# Shaping a minibinder against a VOC domain-containing protein

The surface we are looking at belongs to a VOC domain-containing protein. It offers a strand edge with backbone groups available for hydrogen bonding and, beside it, a sheet face of aromatic and aliphatic side chains. Our 68-residue minibinder lays its third strand along that edge and its helix across the face.

Here is the target: MSTTRSIESVQLSFLSHRQDAVREFYRRVIGLQEIPGAGGERLRFALGEATLSLSPVEEVSRGVRPEYLAIKASAYDDILARLRLAGHHPVCSLPDSLPRVMYVKDPSGNQLAILD

And here is the starting binder: MKSEKEIEYLKEIARVLVQMKYPKEFEDISEIEVVPVASNGNLVEFDVYDKGDKSSVLLKVIFVDLNL

Predicted starting complex, target first:
Amino acid sequence: MSTTRSIESVQLSFLSHRQDAVREFYRRVIGLQEIPGAGGERLRFALGEATLSLSPVEEVSRGVRPEYLAIKASAYDDILARLRLAGHHPVCSLPDSLPRVMYVKDPSGNQLAILD
Amino acid sequence: MKSEKEIEYLKEIARVLVQMKYPKEFEDISEIEVVPVASNGNLVEFDVYDKGDKSSVLLKVIFVDLNL
């Protein structure tokens, strides 16, 4: 049976000295809409009705229960092209029997999956 | 609402993500158990376990359908 628990946000961390690179990765390269903030160091982006929230840290540590984000996007080829132009090297690991997927790290080492 | 085929596909991706994070611990992908725990329209959340230690979640994978 499906659970009824609502998902309101995805929580990730980023290295505080890489805030600008992380912001531009999600905003321009992936193409998420940034949610305007009052300032501060936290970054927020829309994930449909949920929010991607990234909090600054000095070191990325293994949390007790880290969250991974996987995004199904109709603009898969456009995202892949932007990733390559920005110097990222996504790994396309699954051949012909499945829809395409690419795996890429953001500038702080968070692993993402982008699905076609 | 995602179909059974779609759910099984997403589970496979979740297993790969865990294996990429802990490659020495999970060389055999079959030791990873993936359980859907929440859904909300365009989002599905999975808890991922080591089959040998079902008392603790290794990590959580959230899949989001976006119109990007």

Every structure and binding outcome here is predicted by computation, and none comes from an assay. In each round, a script makes substitutions in the best binder so far, which we call the baseline.

## Round 1

We begin with Ile13Leu/Phe63Val/Leu66Lys. On the binder's helix, Ile13 touches target Val101, Tyr103 and Leu115. On its third strand, Phe63 meets target Ala70 and Leu115, and Leu66 meets target Leu47 and Ile71.

With these substitutions, the modelled complex seems more loosely bound. Positions 13 and 63 each keep only part of their packing, while Lys66 loses both its hydrophobic partners and the backbone hydrogen bond to target Lys72. Thinner nonpolar contact probably hurts, though we cannot apportion the blame.

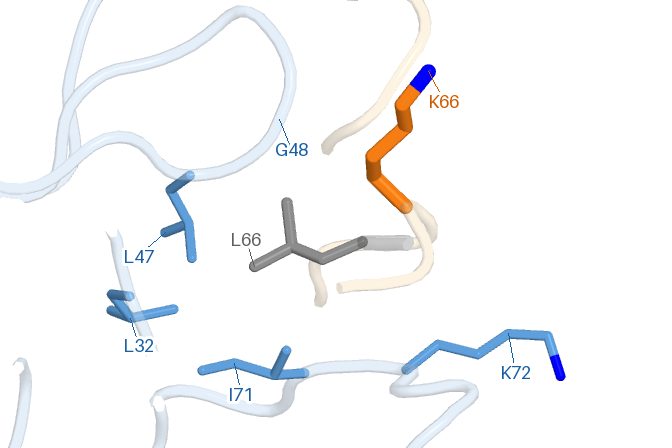
Leu66Lys near target Leu47, Ile71 and Lys72, with the old side chain gray, the new one orange and target residues blue. Only one of the repeated predictions is pictured each time, with dashes for its possible hydrogen bonds; the discussion ignores those that don't recur across predictions.

## Round 2

Asn67Gln/Leu68Ala changes the binder's tail, where both residues hydrogen-bond to target Ser74 and Leu68 rests against target Leu32 and Ala73.

Predicted affinity comes out even with the baseline, which stays. Gln67 only grazes target Ser74 and Ala68 has no lasting contact, suggesting that the tip contributes little.

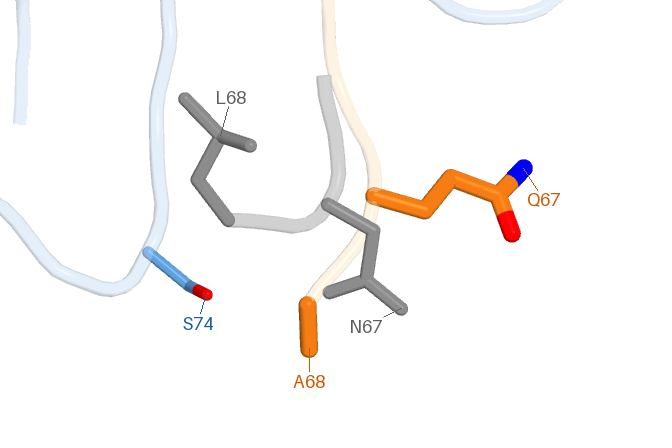
Asn67Gln/Leu68Ala near target Ser74, with the old binder laid onto the new pose.

## Round 3

Next comes Glu12Phe/Val57Gln/Leu68Val. Binder Glu12, on the helix, hardly reaches target Leu94, loop residue Val57 leans on target Arg65, and Leu68 sits as before.

In this mutant, computed binding is preserved, and the baseline stands. Phe12 and Val68 find no steady partner, and Gln57 only brushes the target. Again, the tip looks dispensable.

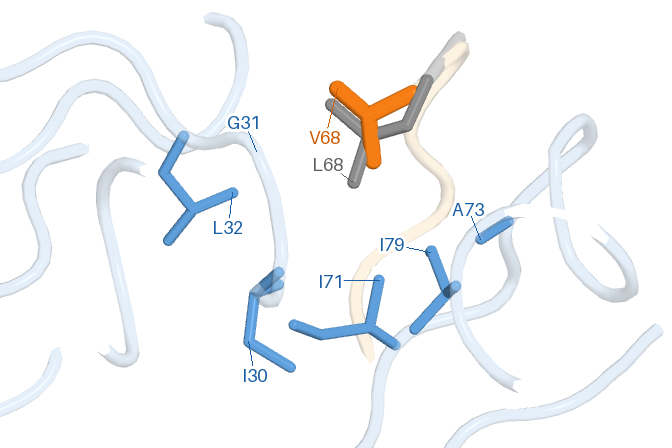
Leu68Val with target Leu32, Ala73 and Ile79.

## Round 4

Now take Val37Ala/Val57Thr/Phe63Tyr. Val37, on the binder's first strand, has no steady target contact; Val57 touches target Arg65, and Phe63 covers target Ala70 and Leu115.

The complex is predicted to be far more loosely bound. No reliable pose emerges, so contacts cannot tell us why. One possibility is that tyrosine's hydroxyl is costly to bury against nonpolar neighbours.

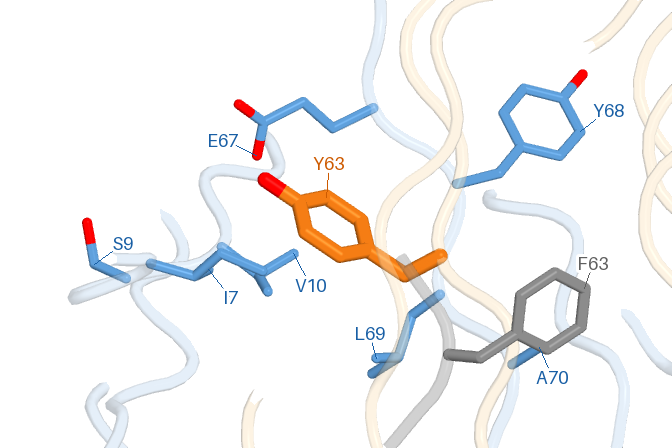
Phe63Tyr near target Tyr68, Leu69 and Ala70, with the variant laid onto the earlier design's pose.

## Round 5

Consider Lys21Glu/Asp50Ile/Lys60Arg. The binder's helical Lys21 lies against target Tyr68, and Asp50, on the second strand, has no steady partner. Third-strand Lys60 touches target Glu67, close to the likewise positive target Arg65.

Predicted affinity comes out ahead, and this becomes the baseline. Arg60 forms a salt bridge with target Glu67, although target Arg5 is now nearby, and Glu21 touches target Tyr68 and Gln111. Better charge matching is plausible, but no single substitution is isolated.

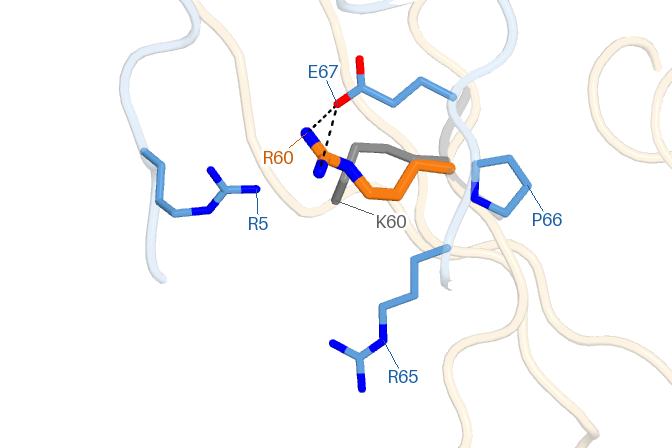
Lys60Arg among target Arg5, Arg65, Pro66 and Glu67.

## Round 6

Asn42Tyr/Leu68Val alters two binder loop positions. Asn42 hydrogen-bonds to the backbone of target Leu47, and Leu68 contacts target Leu32 and Ala73.

Modelled binding is preserved, so we keep the baseline. Neither new residue holds on to the target, while binder Glu21 gains a salt bridge to target Arg65. The lost contacts may be minor, or offset.

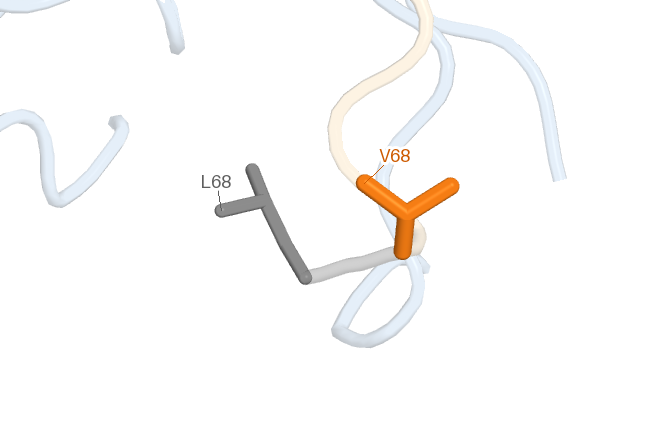
Leu68Val, with the old binder laid onto the new pose and no target residue close enough to draw.

## Round 7

We turn to Glu45Ile/Leu59Tyr, in the binder's sheet. Glu45 forms a salt bridge with target Arg5 and touches target Ile7; Leu59 lies on target Pro66 and Tyr68.

The computed complex seems just as tightly bound, and neither substitution is kept. Both positions retain their packing. The salt bridge disappears and Tyr59 hydrogen-bonds to target Tyr68, perhaps an even trade.

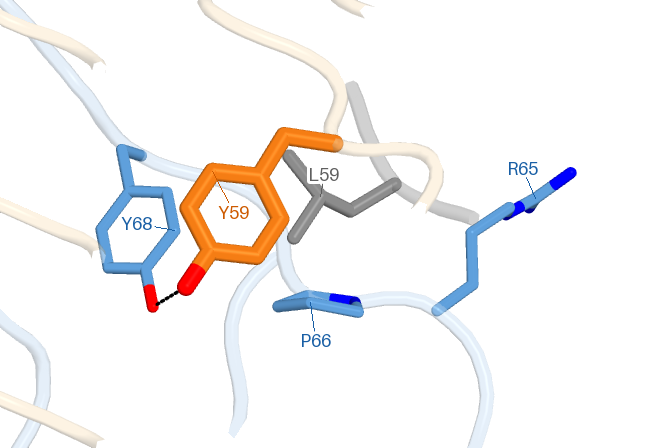
Leu59Tyr beside target Arg65, Pro66 and Tyr68.

## Round 8

Here we have Val64Ile/Asn67Asp. Binder Val64 touches target Leu47 and pairs its backbone with target Ala70 and Lys72. Binder Asn67 now only skims the target around Ser74.

Expected affinity comes out ahead of the baseline, and both substitutions carry forward. Ile64 keeps the same partners and Asp67 remains peripheral, so the contacts don't explain the gain. Isoleucine's extra carbon may fill space better.

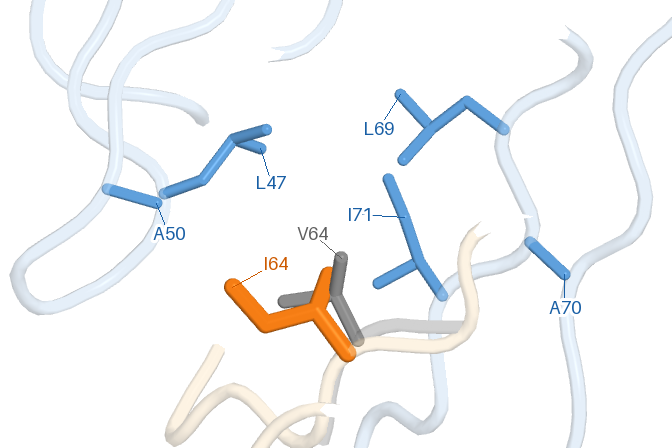
Val64Ile among target Leu47, Ala50, Leu69, Ala70 and Ile71.

## Round 9

Leu59Arg/Phe63Leu changes the binder's third strand, where Leu59 contacts target Pro66 and Tyr68, and Phe63 contacts target Ala70 and Leu115.

Predicted binding is diminished. Those partners all remain, and Arg59 even adds a hydrogen bond to the backbone of target Val64. The contacts give no clear cause; leucine may fill less space than the ring, or arginine may be costly to strip of water.

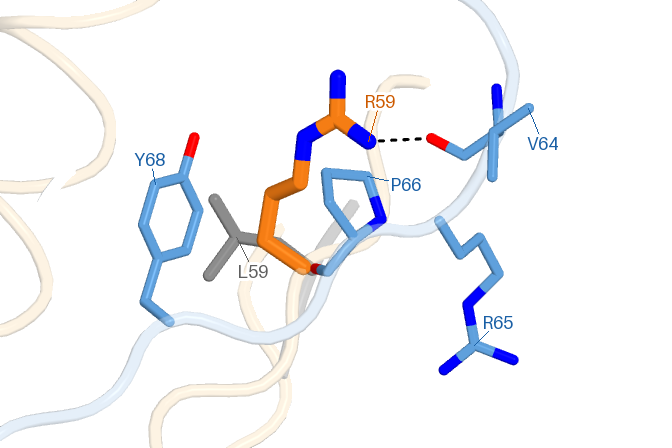
Leu59Arg beside target Val64, Arg65, Pro66 and Tyr68.

## Round 10

Now look at Leu17Phe/Met20Leu/Val61Ile. On the binder's helix, Leu17 touches target Tyr103 and Ala113, and Met20 touches target Tyr103 and Gln111. Strand residue Val61 scarcely reaches target Tyr68.

The modelled complex seems just as tightly bound, leaving the baseline in place. Phe17 adds target Tyr68, Gln111 and Leu112, but Leu20 lets go of target Tyr103, and binder Arg60 loses its salt bridge. Gains and losses may cancel.

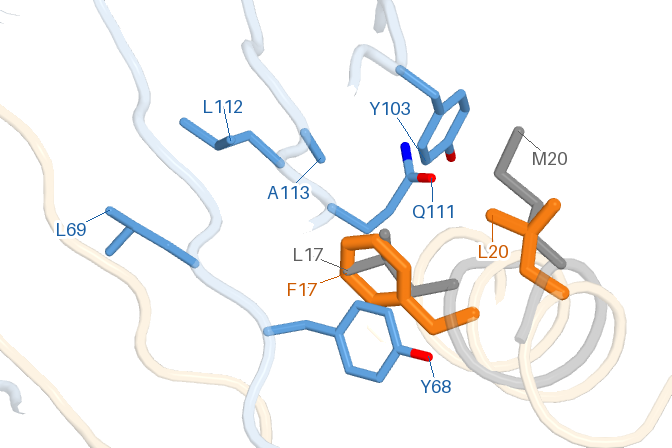
Leu17Phe/Met20Leu facing target Tyr68, Tyr103, Gln111 and Ala113.

## Round 11

Met20Tyr/Glu21Lys keeps us on the helix. Binder Met20 rests on target Tyr103 and Gln111, while Glu21 hydrogen-bonds to target Tyr68.

Predicted affinity comes out far behind. The pose shifts: Tyr20 reaches target Val91, Lys21 lacks the hydrogen bond, and binder Ile13 leaves target Val101 and Tyr103. The bulky ring may displace the helix, and the charge reversal may add to the cost.

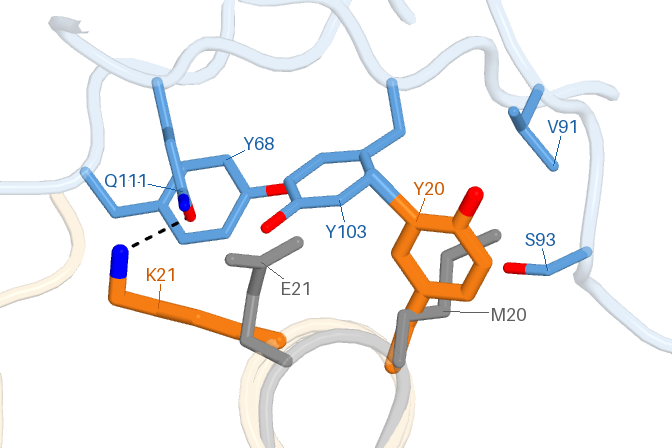
Met20Tyr/Glu21Lys near target Tyr68, Val91, Tyr103 and Gln111, with the old binder laid onto the new pose.

## Round 12

Next is Ile64Val/Leu66Trp. Both binder residues touch target Leu47, and Leu66 also meets target Ile71.

Computed binding is preserved, and the baseline stays. Val64 keeps its contacts, while Trp66 spreads onto target Ile30, Gly31, Leu32, Ala73 and Ile79. There seems to be room for a large hydrophobic group, though the return to valine or lost helix contacts could mask a benefit.

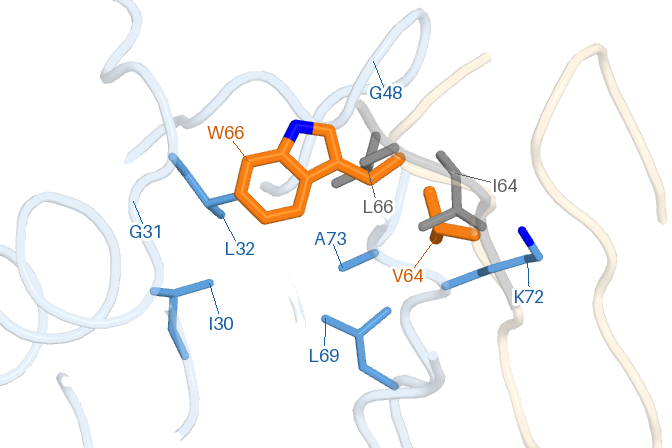
Ile64Val/Leu66Trp near target Ile30, Leu32, Leu69 and Ala73.

## Round 13

Take Val57Tyr/Arg60Tyr. Binder Val57 contacts target Arg65. Binder Arg60 makes its salt bridge to target Glu67 and backbone hydrogen bonds to target Pro66 and Tyr68.

The predicted complex seems far more loosely bound. Tyr57 has no stable partner, and Tyr60 loses both the salt bridge and the bond to target Pro66. This end of the strand pairing probably frays.

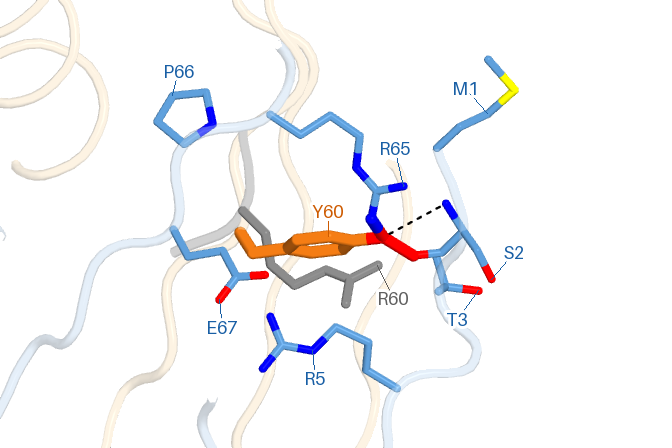
Arg60Tyr near target Arg5, Arg65, Pro66 and Glu67.

## Round 14

Tyr9Thr/Leu17Phe/Ile62Ala spans helix and strand. Binder Tyr9 touches target Pro99 and hydrogen-bonds to its backbone, Leu17 meets target Tyr103 and Ala113, and Ile62 meets target Val10 and Glu67.

Modelled affinity comes out ahead, giving us a new baseline. Phe17 again adds target Tyr68, Gln111 and Leu112. Thr9 loses the hydrogen bond, Ala62 keeps its backbone pairing, and binder Glu6 gains a salt bridge to target Lys72 as Arg60 loses its own. Since Phe17 brings no net gain in round 10, the smaller residues at 9 and 62 may help the binder settle.

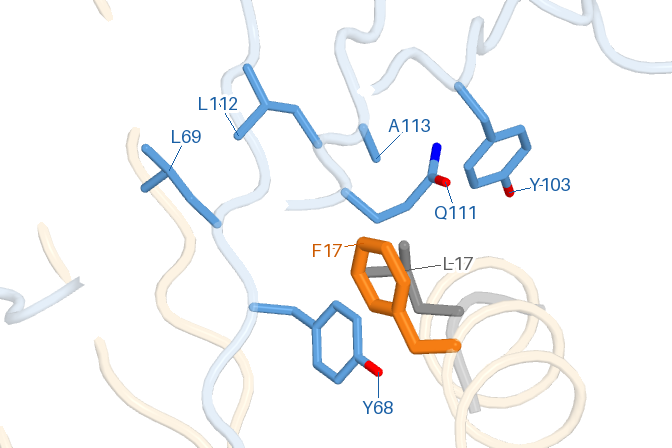
Leu17Phe among target Tyr68, Tyr103, Gln111, Leu112 and Ala113.

## Round 15

Now comes Phe17Leu/Glu21Phe/Leu43Lys. Binder Phe17 occupies the patch just described, Glu21 pairs with target Arg62 and hydrogen-bonds to target Tyr68, and second-strand Leu43 touches target Val10.

Expected binding is greatly diminished. Leu17 retains only target Tyr103 and Gln111, Phe21 replaces polar bonds with packing, and Lys43 turns to target Glu8 and Ser9. Several weakened contacts probably add up.

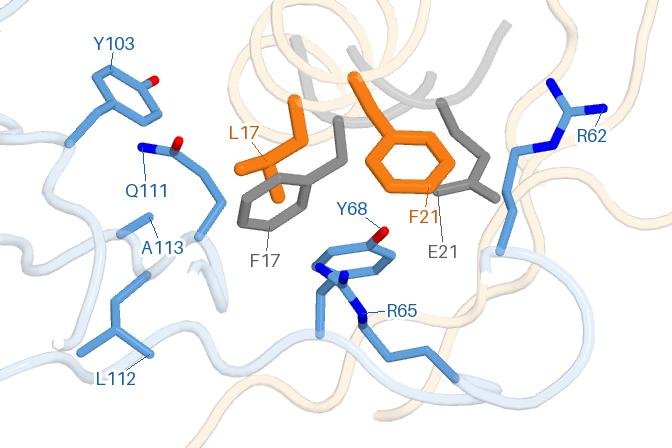
Phe17Leu/Glu21Phe near target Arg62, Tyr68, Tyr103 and Gln111.

## Round 16

Met20Leu/Val61Ile returns, now as a pair alone. Binder Met20 contacts target Tyr103 and Gln111, and Val61 lightly brushes target Tyr68 and Ala70.

The computed complex seems just as tightly bound, so the baseline holds. Leu20 gives up target Tyr103, and Ile61 stays marginal. Both positions appear to tolerate modest hydrophobic swaps.

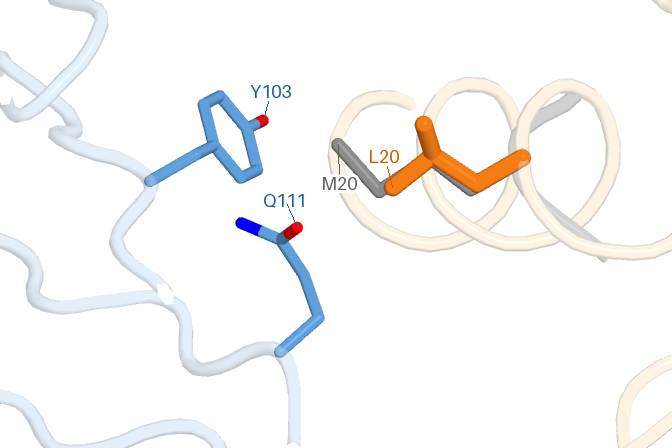
Met20Leu beside target Tyr103 and Gln111.

## Round 17

Consider Phe17Pro/Leu58Ala/Val61Leu. Binder Phe17 lies across the target's sheet, while Leu58 only grazes target Pro66, and Val61 grazes target Tyr68 and Ala70.

Predicted affinity comes out behind the baseline. Ala58 stays marginal and Leu61 reaches target Tyr68, but that tyrosine is Pro17's only remaining partner, and binder Ile13 loses packing too. Proline lacks both the aromatic ring and a backbone hydrogen-bond donor, so it likely disturbs the helix as well.

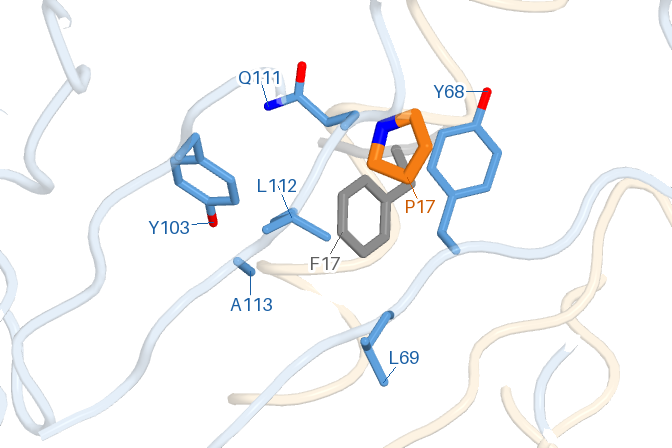
Phe17Pro facing target Tyr68, Tyr103, Gln111 and Ala113.

## Round 18

We move to Phe17Glu/Glu21Asp/Leu59Met. All three binder residues contact target Tyr68; among their other partners, Phe17 has target Tyr103, Glu21 has target Arg62, and Leu59 has target Pro66.

Modelled binding is diminished. Glu17 hydrogen-bonds to target Gln111 but, like Met59, packs only against target Tyr68. Asp21 loses steady contact. A charge probably suits the aromatic patch poorly, and aspartate may be too short to replace glutamate.

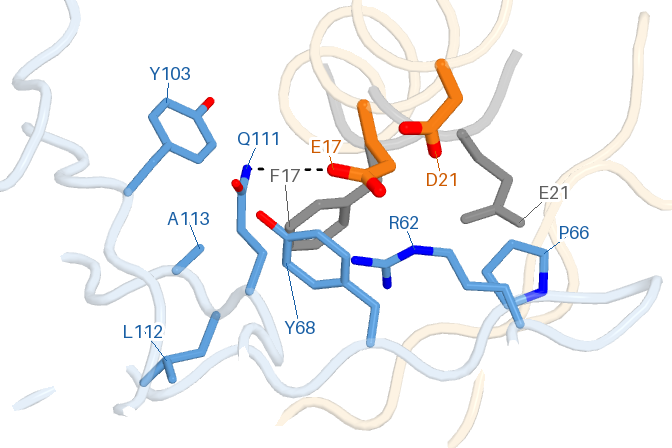
Phe17Glu/Glu21Asp near target Arg62, Tyr68, Tyr103 and Gln111.

## Round 19

Here is Glu21Leu/Leu59Arg/Ile64His. Binder Glu21 bonds to target Arg62 and Tyr68, Leu59 covers target Pro66 and Tyr68, and Ile64 nestles against target Leu47 and Ile71.

The complex is predicted to be far more loosely bound, with no trustworthy pose to inspect. We can only suspect the polar histidine in a hydrophobic site, the loss of glutamate's bonds, or Arg59, which also appears in round 9.

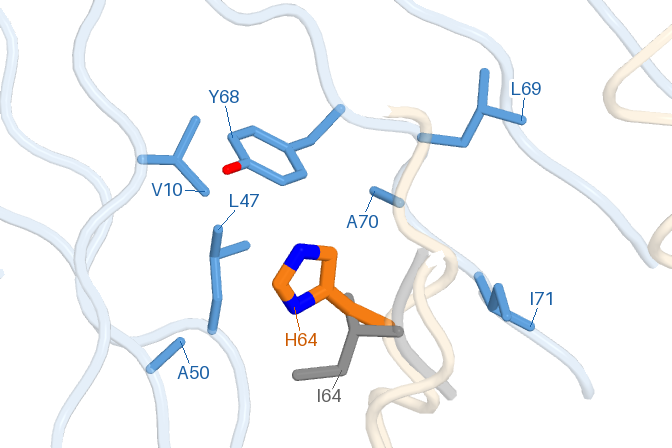
Ile64His near target Val10, Leu47 and Ile71.

## What this target wants

The best design is the one from round 14, predicted to bind far better than the start. It carries Tyr9Thr/Leu17Phe/Lys21Glu/Asp50Ile/Lys60Arg/Ile62Ala/Val64Ile/Asn67Asp, and its interface is modelled with confidence.

Its sequence is: MKSEKEIETLKEIARVFVQMEYPKEFEDISEIEVVPVASNGNLVEFDVYIKGDKSSVLLRVAFIDLDL

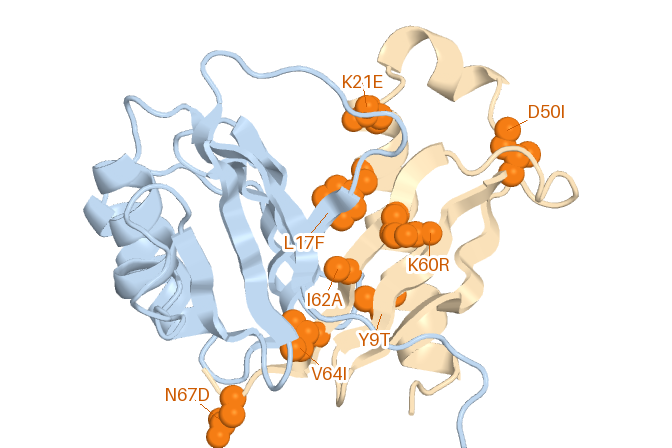
The whole final complex, with the target pale blue, the binder pale orange and side chains that differ from the start as orange spheres.

First, the predictions favor a strand whose backbone, at binder positions 60, 62, 64 and 66, pairs with the target from Pro66 to Lys72. They favor arginine at 60, phenylalanine at 63, and hydrophobic residues at 64 and 66 against target Leu47 and Ile71. Alanine suffices at 62.

Second, they favor a helix with a nonpolar face: isoleucine at 13, phenylalanine at 17 against target Tyr68 and Tyr103, and methionine or leucine at 20. Beside that face, glutamate at 21 reaches target Arg62 and Tyr68. The binder's tip, position 68, appears forgiving.

The predictions disfavor variants with charged or polar residues at 17, 64 or 66, proline at 17, arginine at 59, tyrosine at 20 or 60, or replacements for binder Glu21 or Phe63. Because the substitutions always come in groups, each of these preferences remains an inference.